A phenylalanine, surrounded by side chains from all three binding loops of a nanobody, marks this largely helical site on the C-terminal domain of glutathione S-transferase from Dirofilaria immitis.

The target sequence: NNAETSYVDMFYEGIRDLHSKYTRMIYEAYETQKDPFIKNILPQELAKLEKLLATRDNGKNFILGDKISFADYVLFEELDVQQILDPHCLEKFPLLKAFHQRLGDKPKIKEYCAKRNASKM

The starting nanobody: QVQLVESGGGLVQPGGSLRLSCAASGFPISLEQMTWVRQAPGKGPEWIATILYRGGIFYDDSTKGRFTISRDNAKNTLYLQMTSLKPEDTALYYCAKFVFFIPGSTVLSFDYRGPGTQVTVSS

Co-folded model of the target and the binder:
Amino acid sequence: NNAETSYVDMFYEGIRDLHSKYTRMIYEAYETQKDPFIKNILPQELAKLEKLLATRDNGKNFILGDKISFADYVLFEELDVQQILDPHCLEKFPLLKAFHQRLGDKPKIKEYCAKRNASKM
Amino acid sequence: QVQLVESGGGLVQPGGSLRLSCAASGFPISLEQMTWVRQAPGKGPEWIATILYRGGIFYDDSTKGRFTISRDNAKNTLYLQMTSLKPEDTALYYCAKFVFFIPGSTVLSFDYRGPGTQVTVSS
């Protein structure tokens, strides 16, 4: 429905904005922009995603409801990436932290991560 | 500046194969989510496959098993290997950077897409 479409679009927009800033920092200005990114940009972008996650089921479910979808994989992978950059980045964002842990414990996600890691070898 | 340029399309008989290429410049595809999309005349865009920047791969059920997405990070190029082609696969195929979609929707959102390469499956 229109409400679910708008919610998912805002989520995708938020993930895209964060990832674009991350890749620009990595590709164009890592040595000078890493610390400002971690200190300022990353918390600001994660706060937006935390707020969006909270507006539906208090952040306790999948992005599109009861079933895992592509959107959940995209968010999960983005949170993985940012935690590689700053292992503590989710400490102030309990819903995102719980989402990442909850998805990471699912058999489908464990299988996905195993295939992803093996293909990089 | 970001550019995506597809190639490899053409006319092919049913049952045939094609490999599409998407040459990217202005950014490293290894750091991005890359997607193949197709669009037939008079229809909405159709998501085909996505490769996430850490190597995770997702396919639409309709082409799963026939189409394979891959990339060569050193050449900064994305590929779509298509086999067992059918007339209903006829469409403009394009690659896109950072595509999202809502299941059951014909609306796709992306940062950039290429102009596309035409695939025509006909006897």
């Amino acid at each position: 429905n229109n409400a679910e479409t708008s919610y998912v679009d805002m989520f995708y927009e938020g993930i895209r904005d964060l990832h674009s800033k991350y890749t620009r920092m990595i590709y164009e200005a890592y040595e000078t922009q890493k610390d400002p990114f971690i200190k300022n940009i990353l918390p600001q972008e994660l706060a937006k995603l935390e707020k969006l996650l909270a507006t539906r089921d208090n952040g306790k479910n999948f992005i599109l409801g009861d079933k895992i979808s592509f959107a959940d994989y995209v968010l999960f992978e983005e949170l993985d990436v940012q935690q590689i950059l700053d292992p503590h980045c989710l400490e102030k964002f309990p819903l995102l932290k719980a989402f990442h842990q909850r998805l990471g414990d699912k058999p489908k996600i464990k299988e996905y991560c195993a295939k992803r890691n093996a293909s990089k070898m | 500046q970001v550019q995506l340029v597809e190639s490899g399309g053409g006319l092919v008989q049913p049952g045939g194969s094609l490999r599409l290429s998407c040459a990217a410049s202005g950014f490293p595809i290894s750091l991005e989510q890359m997607t193949w999309v197709r669009q037939a005349p008079g229809k909405g865009p159709e998501w085909i496959a996505t490769i996430l920047y850490r190597g995770g791969i997702f396919y639409d059920d309709s082409t799963k098993g026939r189409f394979t997405i891959s990339r060569d990070n050193a050449k900064n190029t994305l590929y779509l290997q298509m086999t067992s082609l059918k007339p209903e696969d006829t469409a403009l195929y394009y690659c896109a950077k950072f595509v999202f979609f809502i299941p059951g929707s014909t609306v796709l959102s992306f940062d950039y897409r290429g102009p596309g390469t035409q695939v025509t499956v006909s006897s």

That residue is the target's Phe70. Around it, the nanobody's CDR1 loop meets target His19, Thr23 and Tyr27, CDR2 reaches Glu77 and Asp80, and CDR3 lies along Tyr12 and Arg16. Each step edits the parent, the best nanobody so far. All structures here are computed, and every outcome is a prediction from the modelled interface, not a measurement.

## Step 1: Position 52

Lysine goes in place of Leu52, a CDR2 residue resting against target Phe70 and Glu77. Predicted affinity falls sharply, and the parent stays. The variant cannot be placed reliably on the target. Although Glu77 offers an opposite charge, burying a lysine beside an aromatic ring probably costs too much.

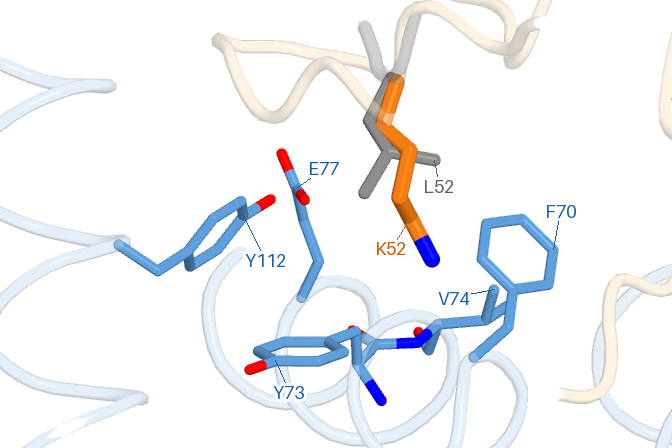
Lysine in place of Leu52, overlaid on the parent's pose near target Phe70 and Glu77, with the old side chain gray, the new one orange and target residues blue. Throughout, dashed lines are the polar contacts of just the one model drawn; only those that persist from model to model count as bonds in the text.

## Step 2: Position 110

This edit puts proline in place of Phe110, which has no lasting contact with the target. Predicted affinity is about level, and the edit is not kept. Proline makes no steady contact either, suggesting that this CDR3 side chain matters little to the interface.

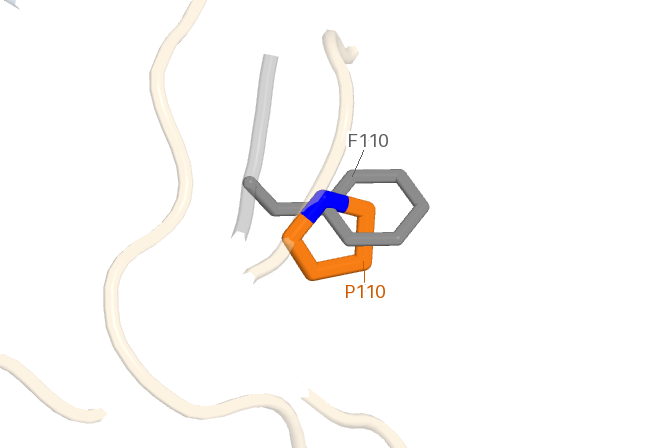
Proline in place of Phe110, with no target residue near enough to show.

## Step 3: Position 28

Threonine is tried in place of Pro28, which leans on target Tyr27. There is no clear predicted gain or loss, so the parent stands. Threonine only grazes the ring, and a backbone hydrogen bond from binder Phe101 to target Tyr12 disappears. Proline's close fit seems dispensable.

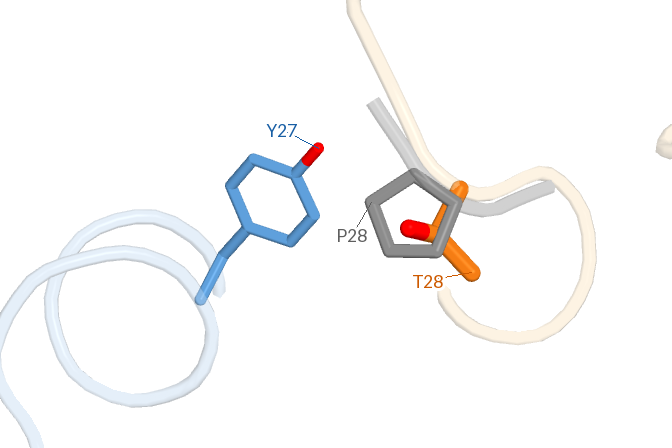
Threonine in place of Pro28, beside target Tyr27.

## Step 4: Positions 31 and 101

Isoleucine goes in place of Leu31, and leucine in place of Phe101. Leu31 touches target Thr23 and Ile26, while Phe101 meets target Phe70. The result is a large predicted gain, and this variant becomes the parent.

Both positions keep their backbone hydrogen bonds, to target His19 and Tyr12 respectively, and still touch Thr23 and Phe70. Elsewhere, binder Phe98, Val99 and Phe100 gain contacts with target Tyr12, Phe70 and Glu13, in that order, while binder Ile102 leaves Thr5 and Val8. A smaller residue at 101 may let CDR3 settle differently, but neither edit can be credited alone.

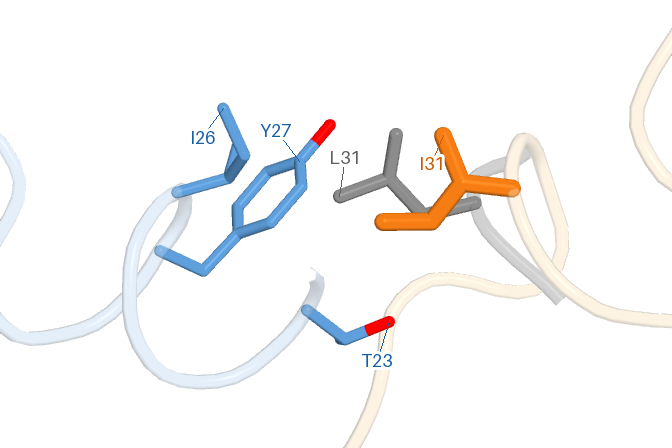
Isoleucine in place of Leu31, near target Thr23, Ile26 and Tyr27.

## Step 5: Positions 28 and 101

Arginine in place of Pro28, beside target Tyr27, accompanies lysine in place of Leu101, which contacts target Phe70 and Tyr12. A large predicted loss rules out the pair. Arginine still reaches Tyr27, but lysine scarcely meets Phe70 and loses the backbone bond to Tyr12. A charge at this nonpolar contact is the likelier cause, though arginine may contribute.

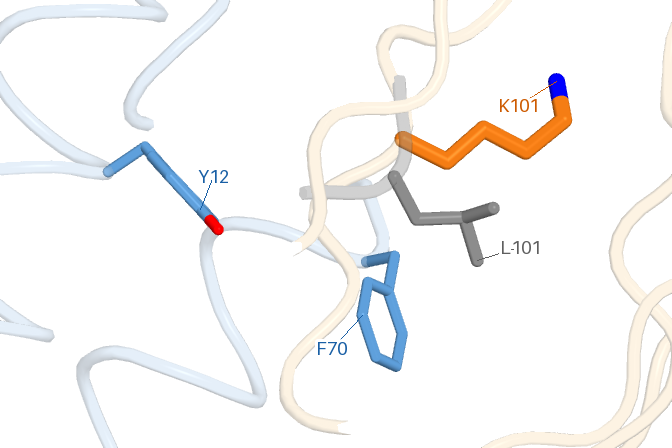
Lysine in place of Leu101, with target Tyr12 and Phe70.

## Step 6: Positions 52 and 99

The edits are valine in place of Leu52 and phenylalanine in place of Val99. Both old residues touch target Phe70, and Leu52 also meets Tyr73 and Glu77. Predicted affinity falls steeply, leaving the parent unchanged. No dependable pose emerges to explain why. Valine might leave a gap, or the added ring might crowd Phe70.

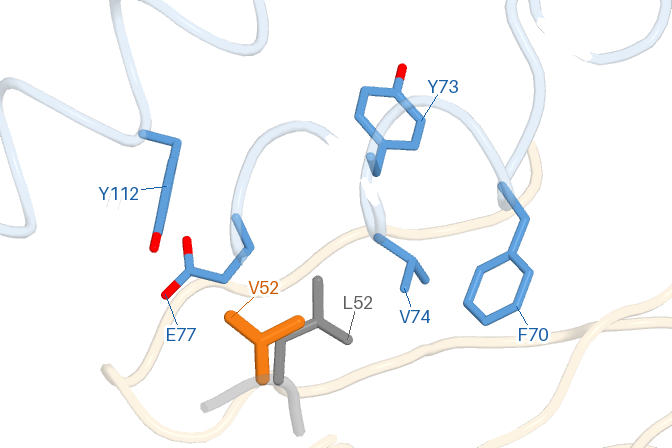
Valine in place of Leu52, near target Phe70, Tyr73 and Glu77.

## Step 7: Positions 32 and 56

Lysine goes in place of Glu32, which hydrogen-bonds to target Thr23, and glutamate in place of Gly56, which skims target Glu77, Tyr112 and Arg116. The predicted loss is large, and both are dropped. The variant's position on the target is uncertain. Losing the Thr23 bond could be responsible, as could bringing a negative charge near Glu77.

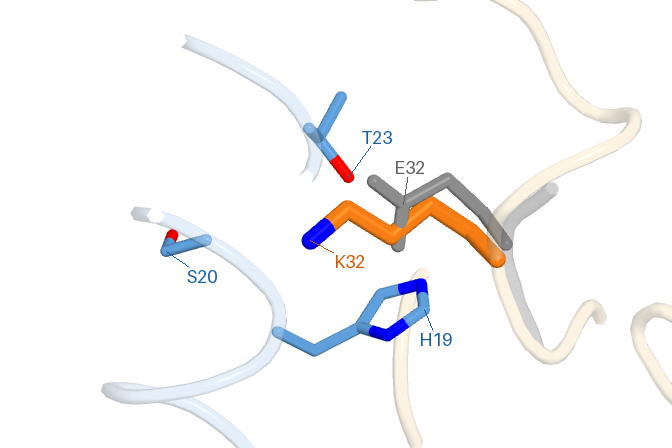
Lysine in place of Glu32, overlaid on the parent's pose near target His19, Ser20 and Thr23.

## Step 8: Position 100

Tyrosine is tried in place of Phe100, whose ring lies against target Asp9, Tyr12 and Glu13. Predicted affinity rises, giving a new parent. Tyrosine keeps those contacts and adds a hydrogen bond to Glu13, while the backbone of binder Gly55 gains one to target Ser119. The hydroxyl probably helps by giving an acidic neighbor a partner without sacrificing the ring's fit.

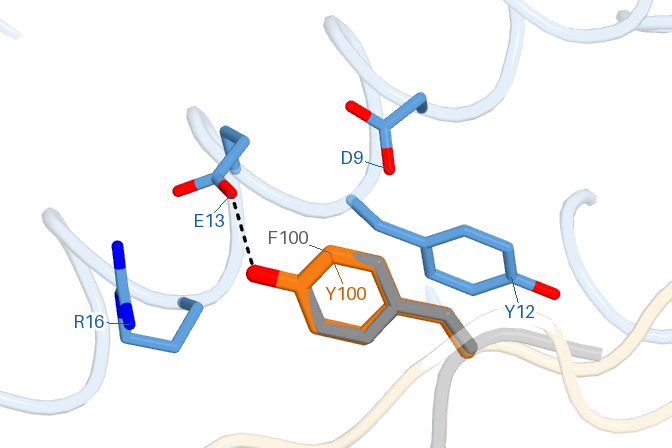
Tyrosine in place of Phe100, among target Asp9, Tyr12, Glu13 and Arg16.

## Step 9: Positions 56 and 108

Serine in place of Gly56, which lightly brushes target Glu77, comes with tyrosine in place of Leu108, which rests on target Thr5. The pair brings a predicted loss and is set aside. Serine hydrogen-bonds to Glu77 and tyrosine meets target Asp9, but binder Gln33 and Phe58 lose touch with target Phe70. The new polar contacts may not repay the lost packing.

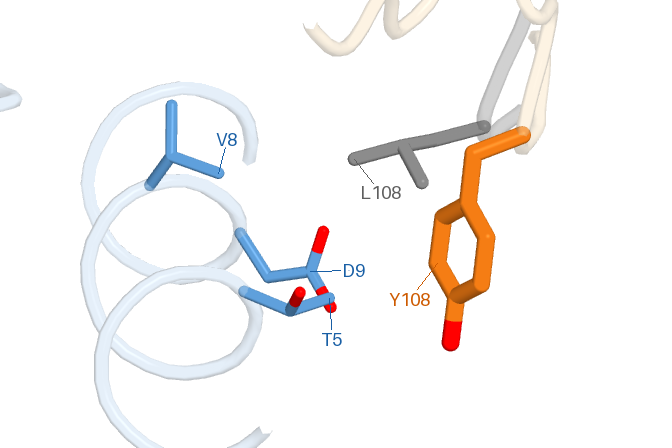
Tyrosine in place of Leu108, near target Thr5, Val8 and Asp9.

## Step 10: Positions 33 and 100

Alanine goes in place of Gln33, a neighbor of target Phe70, and phenylalanine in place of Tyr100, the partner of target Glu13. Predicted affinity falls far below that of the parent, which stays. Alanine has no stable contact, and phenylalanine leaves Glu13 to lie against target Tyr12 and Ala71. The loss exceeds what undoing step 8 would suggest, so shortening Gln33 probably carries its own cost.

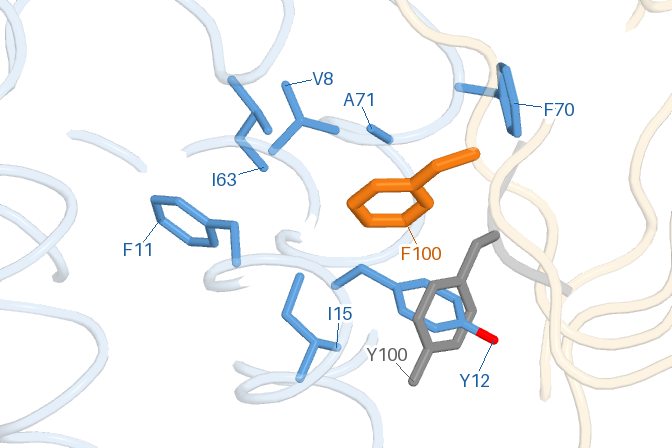
Phenylalanine in place of Tyr100, near target Tyr12, Phe70 and Ala71.

## Step 11: Position 54

This step puts histidine in place of Arg54, which forms a salt bridge with target Asp80 and lies along Glu77, Val81 and the like-charged Arg116. A large predicted loss follows, and arginine is retained. Histidine hydrogen-bonds to Glu77 and still touches Val81 and Arg116, but the salt bridge is gone. Arginine's reach and charge appear to outweigh any repulsion from Arg116.

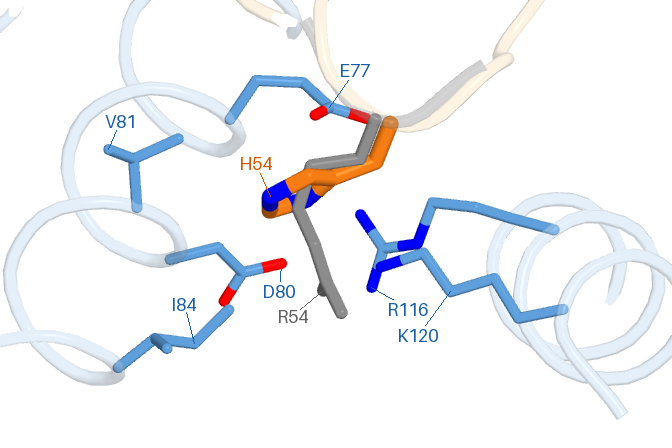
Histidine in place of Arg54, with target Glu77, Asp80, Val81 and Arg116.

## Step 12: Position 58

Leucine is tried in place of Phe58, which sits against the target's aromatic cluster of Phe70, Tyr73 and Tyr112. The edit yields a predicted gain and is carried forward. Leucine touches the same rings. The binder's framework residue Trp47 now reaches Phe70 as Leu52 leaves it, and binder Arg54 meets target Ile84. The smaller side chain may let its neighbors fit more closely.

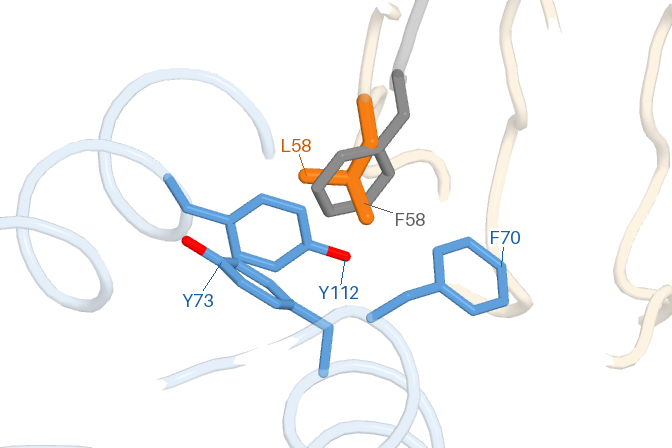
Leucine in place of Phe58, against target Phe70, Tyr73 and Tyr112.

## Step 13: Position 101

Isoleucine goes in place of Leu101, which touches target Phe70 and bonds through its backbone to Tyr12. Predicted affinity hardly moves, and leucine stays. Isoleucine preserves both interactions, so the branching of this aliphatic side chain seems unimportant.

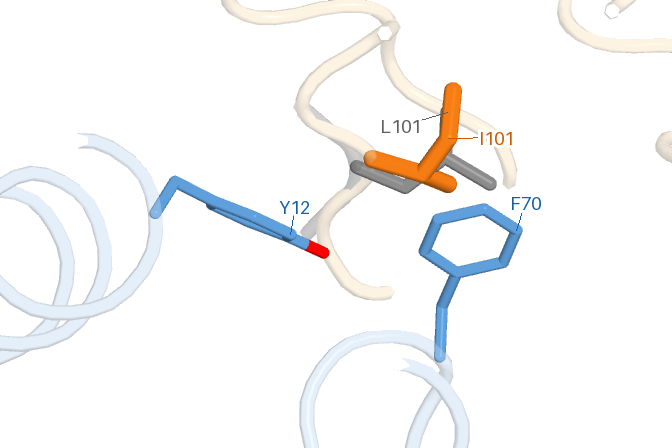
Isoleucine in place of Leu101, with target Tyr12 and Phe70.

## Step 14: Positions 28 and 50

Methionine in place of Pro28, next to target Tyr27, is paired with isoleucine in place of Thr50, next to target Phe70. Predicted affinity falls greatly, and neither is kept. Both new residues retain their partners, so their own contacts do not explain the result. Binder Trp47 does lose Phe70, and binder Phe98 loses target Ile15, perhaps reflecting crowding by the larger residue at 50.

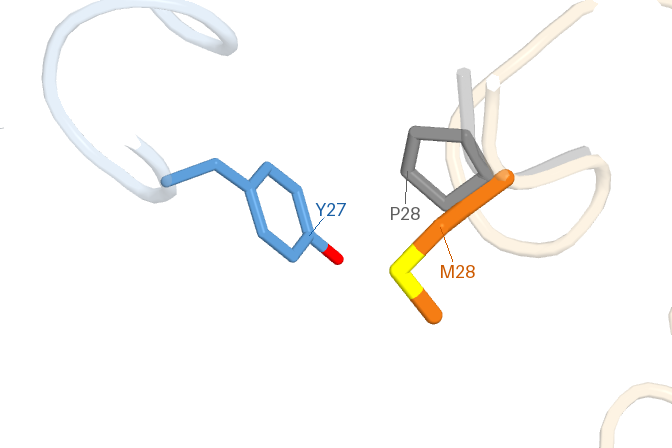
Methionine in place of Pro28, beside target Tyr27.

## Step 15: Positions 31 and 53

Threonine goes in place of Ile31, which contacts target His19, Thr23 and Tyr27, and asparagine in place of Tyr53, which contacts target His19, Glu77, Glu78 and Val81. Predicted affinity is essentially unchanged, and the parent remains. The smaller residues give up some packing, but the hydrogen bonds from the backbone at 31 to His19 and from 53 to Glu78 survive. Those bonds may matter more here than bulk.

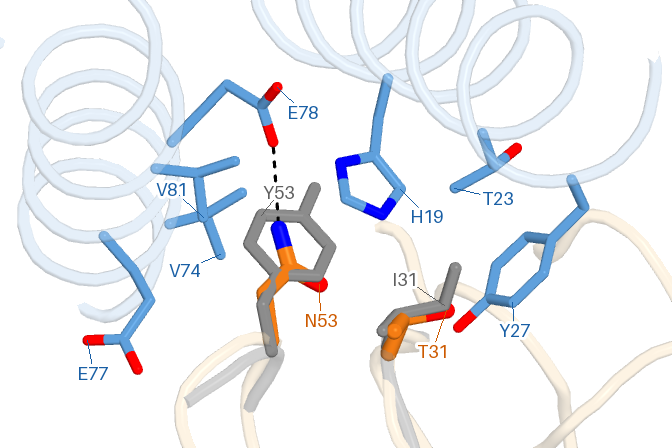
Asparagine in place of Tyr53 and threonine in place of Ile31, near target His19, Tyr27 and Glu78.

## Step 16: Position 100

The edit is tryptophan in place of Tyr100, which touches target Asp9 and Tyr12 and hydrogen-bonds to Glu13. Predicted affinity falls, so tyrosine stays. Tryptophan occupies a more hydrophobic patch that includes target Val8, Phe11, Ile15 and Val74. The Glu13 bond vanishes, along with binder Leu101's backbone bond to Tyr12, suggesting that the larger ring finds room at the loop's expense.

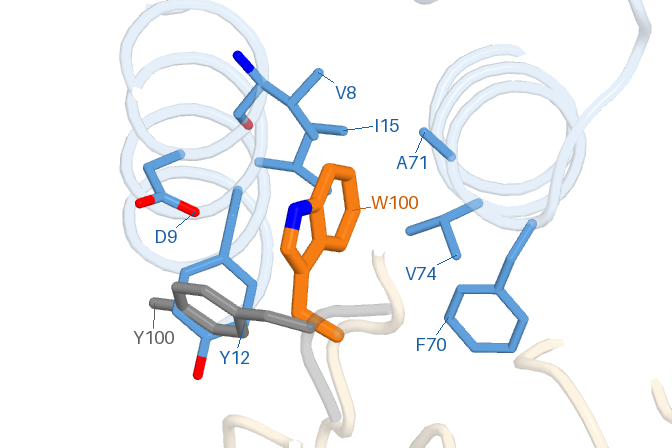
Tryptophan in place of Tyr100, among target Val8, Tyr12, Ile15 and Val74.

## Step 17: Positions 33 and 55

Leucine goes in place of Gln33, which touches target Phe70, and phenylalanine in place of Gly55, at the fringe of target Arg116 and Ser119. The outcome is a predicted loss, and the parent stands. Leucine keeps Phe70 and reaches target Val74, which binder Phe98 now loses, while the new ring makes only glancing contacts. Leucine may displace a neighbor, or CDR2 may need glycine's flexibility.

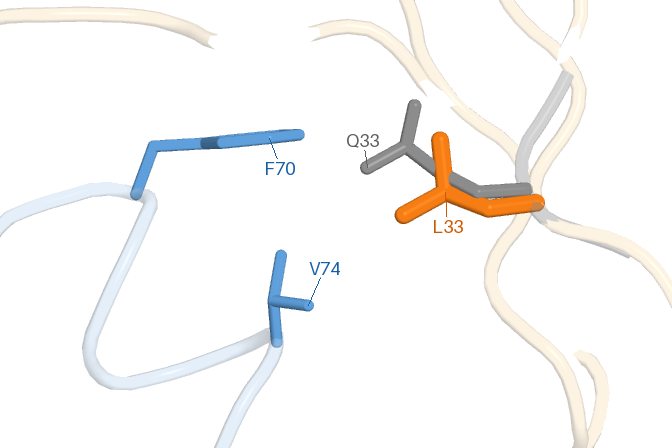
Leucine in place of Gln33, with target Phe70 and Val74.

## What the predictions favor

The best design is the one from step 12: QVQLVESGGGLVQPGGSLRLSCAASGFPISIEQMTWVRQAPGKGPEWIATILYRGGILYDDSTKGRFTISRDNAKNTLYLQMTSLKPEDTALYYCAKFVYLIPGSTVLSFDYRGPGTQVTVSS

It has isoleucine in place of Leu31, leucine in place of Phe58, tyrosine in place of Phe100 and leucine in place of Phe101. Together they give a large predicted gain over the start, with a confidently modelled interface.

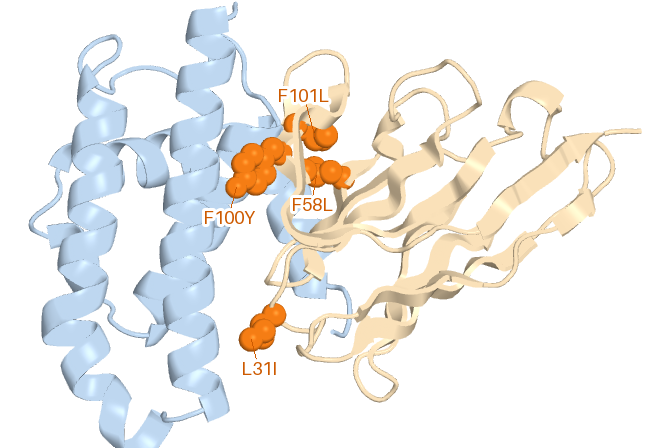
The final complex, with the target pale blue, the binder pale orange and the side chains that differ from the start as orange spheres.

Around target Phe70 and its aromatic neighbors, the predictions favor uncharged side chains of moderate size: leucine at binder positions 52 and 58, and leucine or isoleucine at 101, with Gln33, Thr50 and Val99 left in place. At the target's acidic residues they favor specific partners, namely binder Arg54 for Asp80, Tyr100 for Glu13 and a hydrogen-bonding residue at 53 for Glu78. Binder Phe98 and Asp111 engage target Arg16 but are untested, while positions 28, 31 and 110 tolerate at least some change.

The predictions argue against lysine beside Phe70, tryptophan at 100 and giving up the Asp80 salt bridge. Paired edits also suggest caution with binder Glu32, Gly55 and Gly56. Overall, they favor a close fit around Phe70 and matched polar partners over added bulk.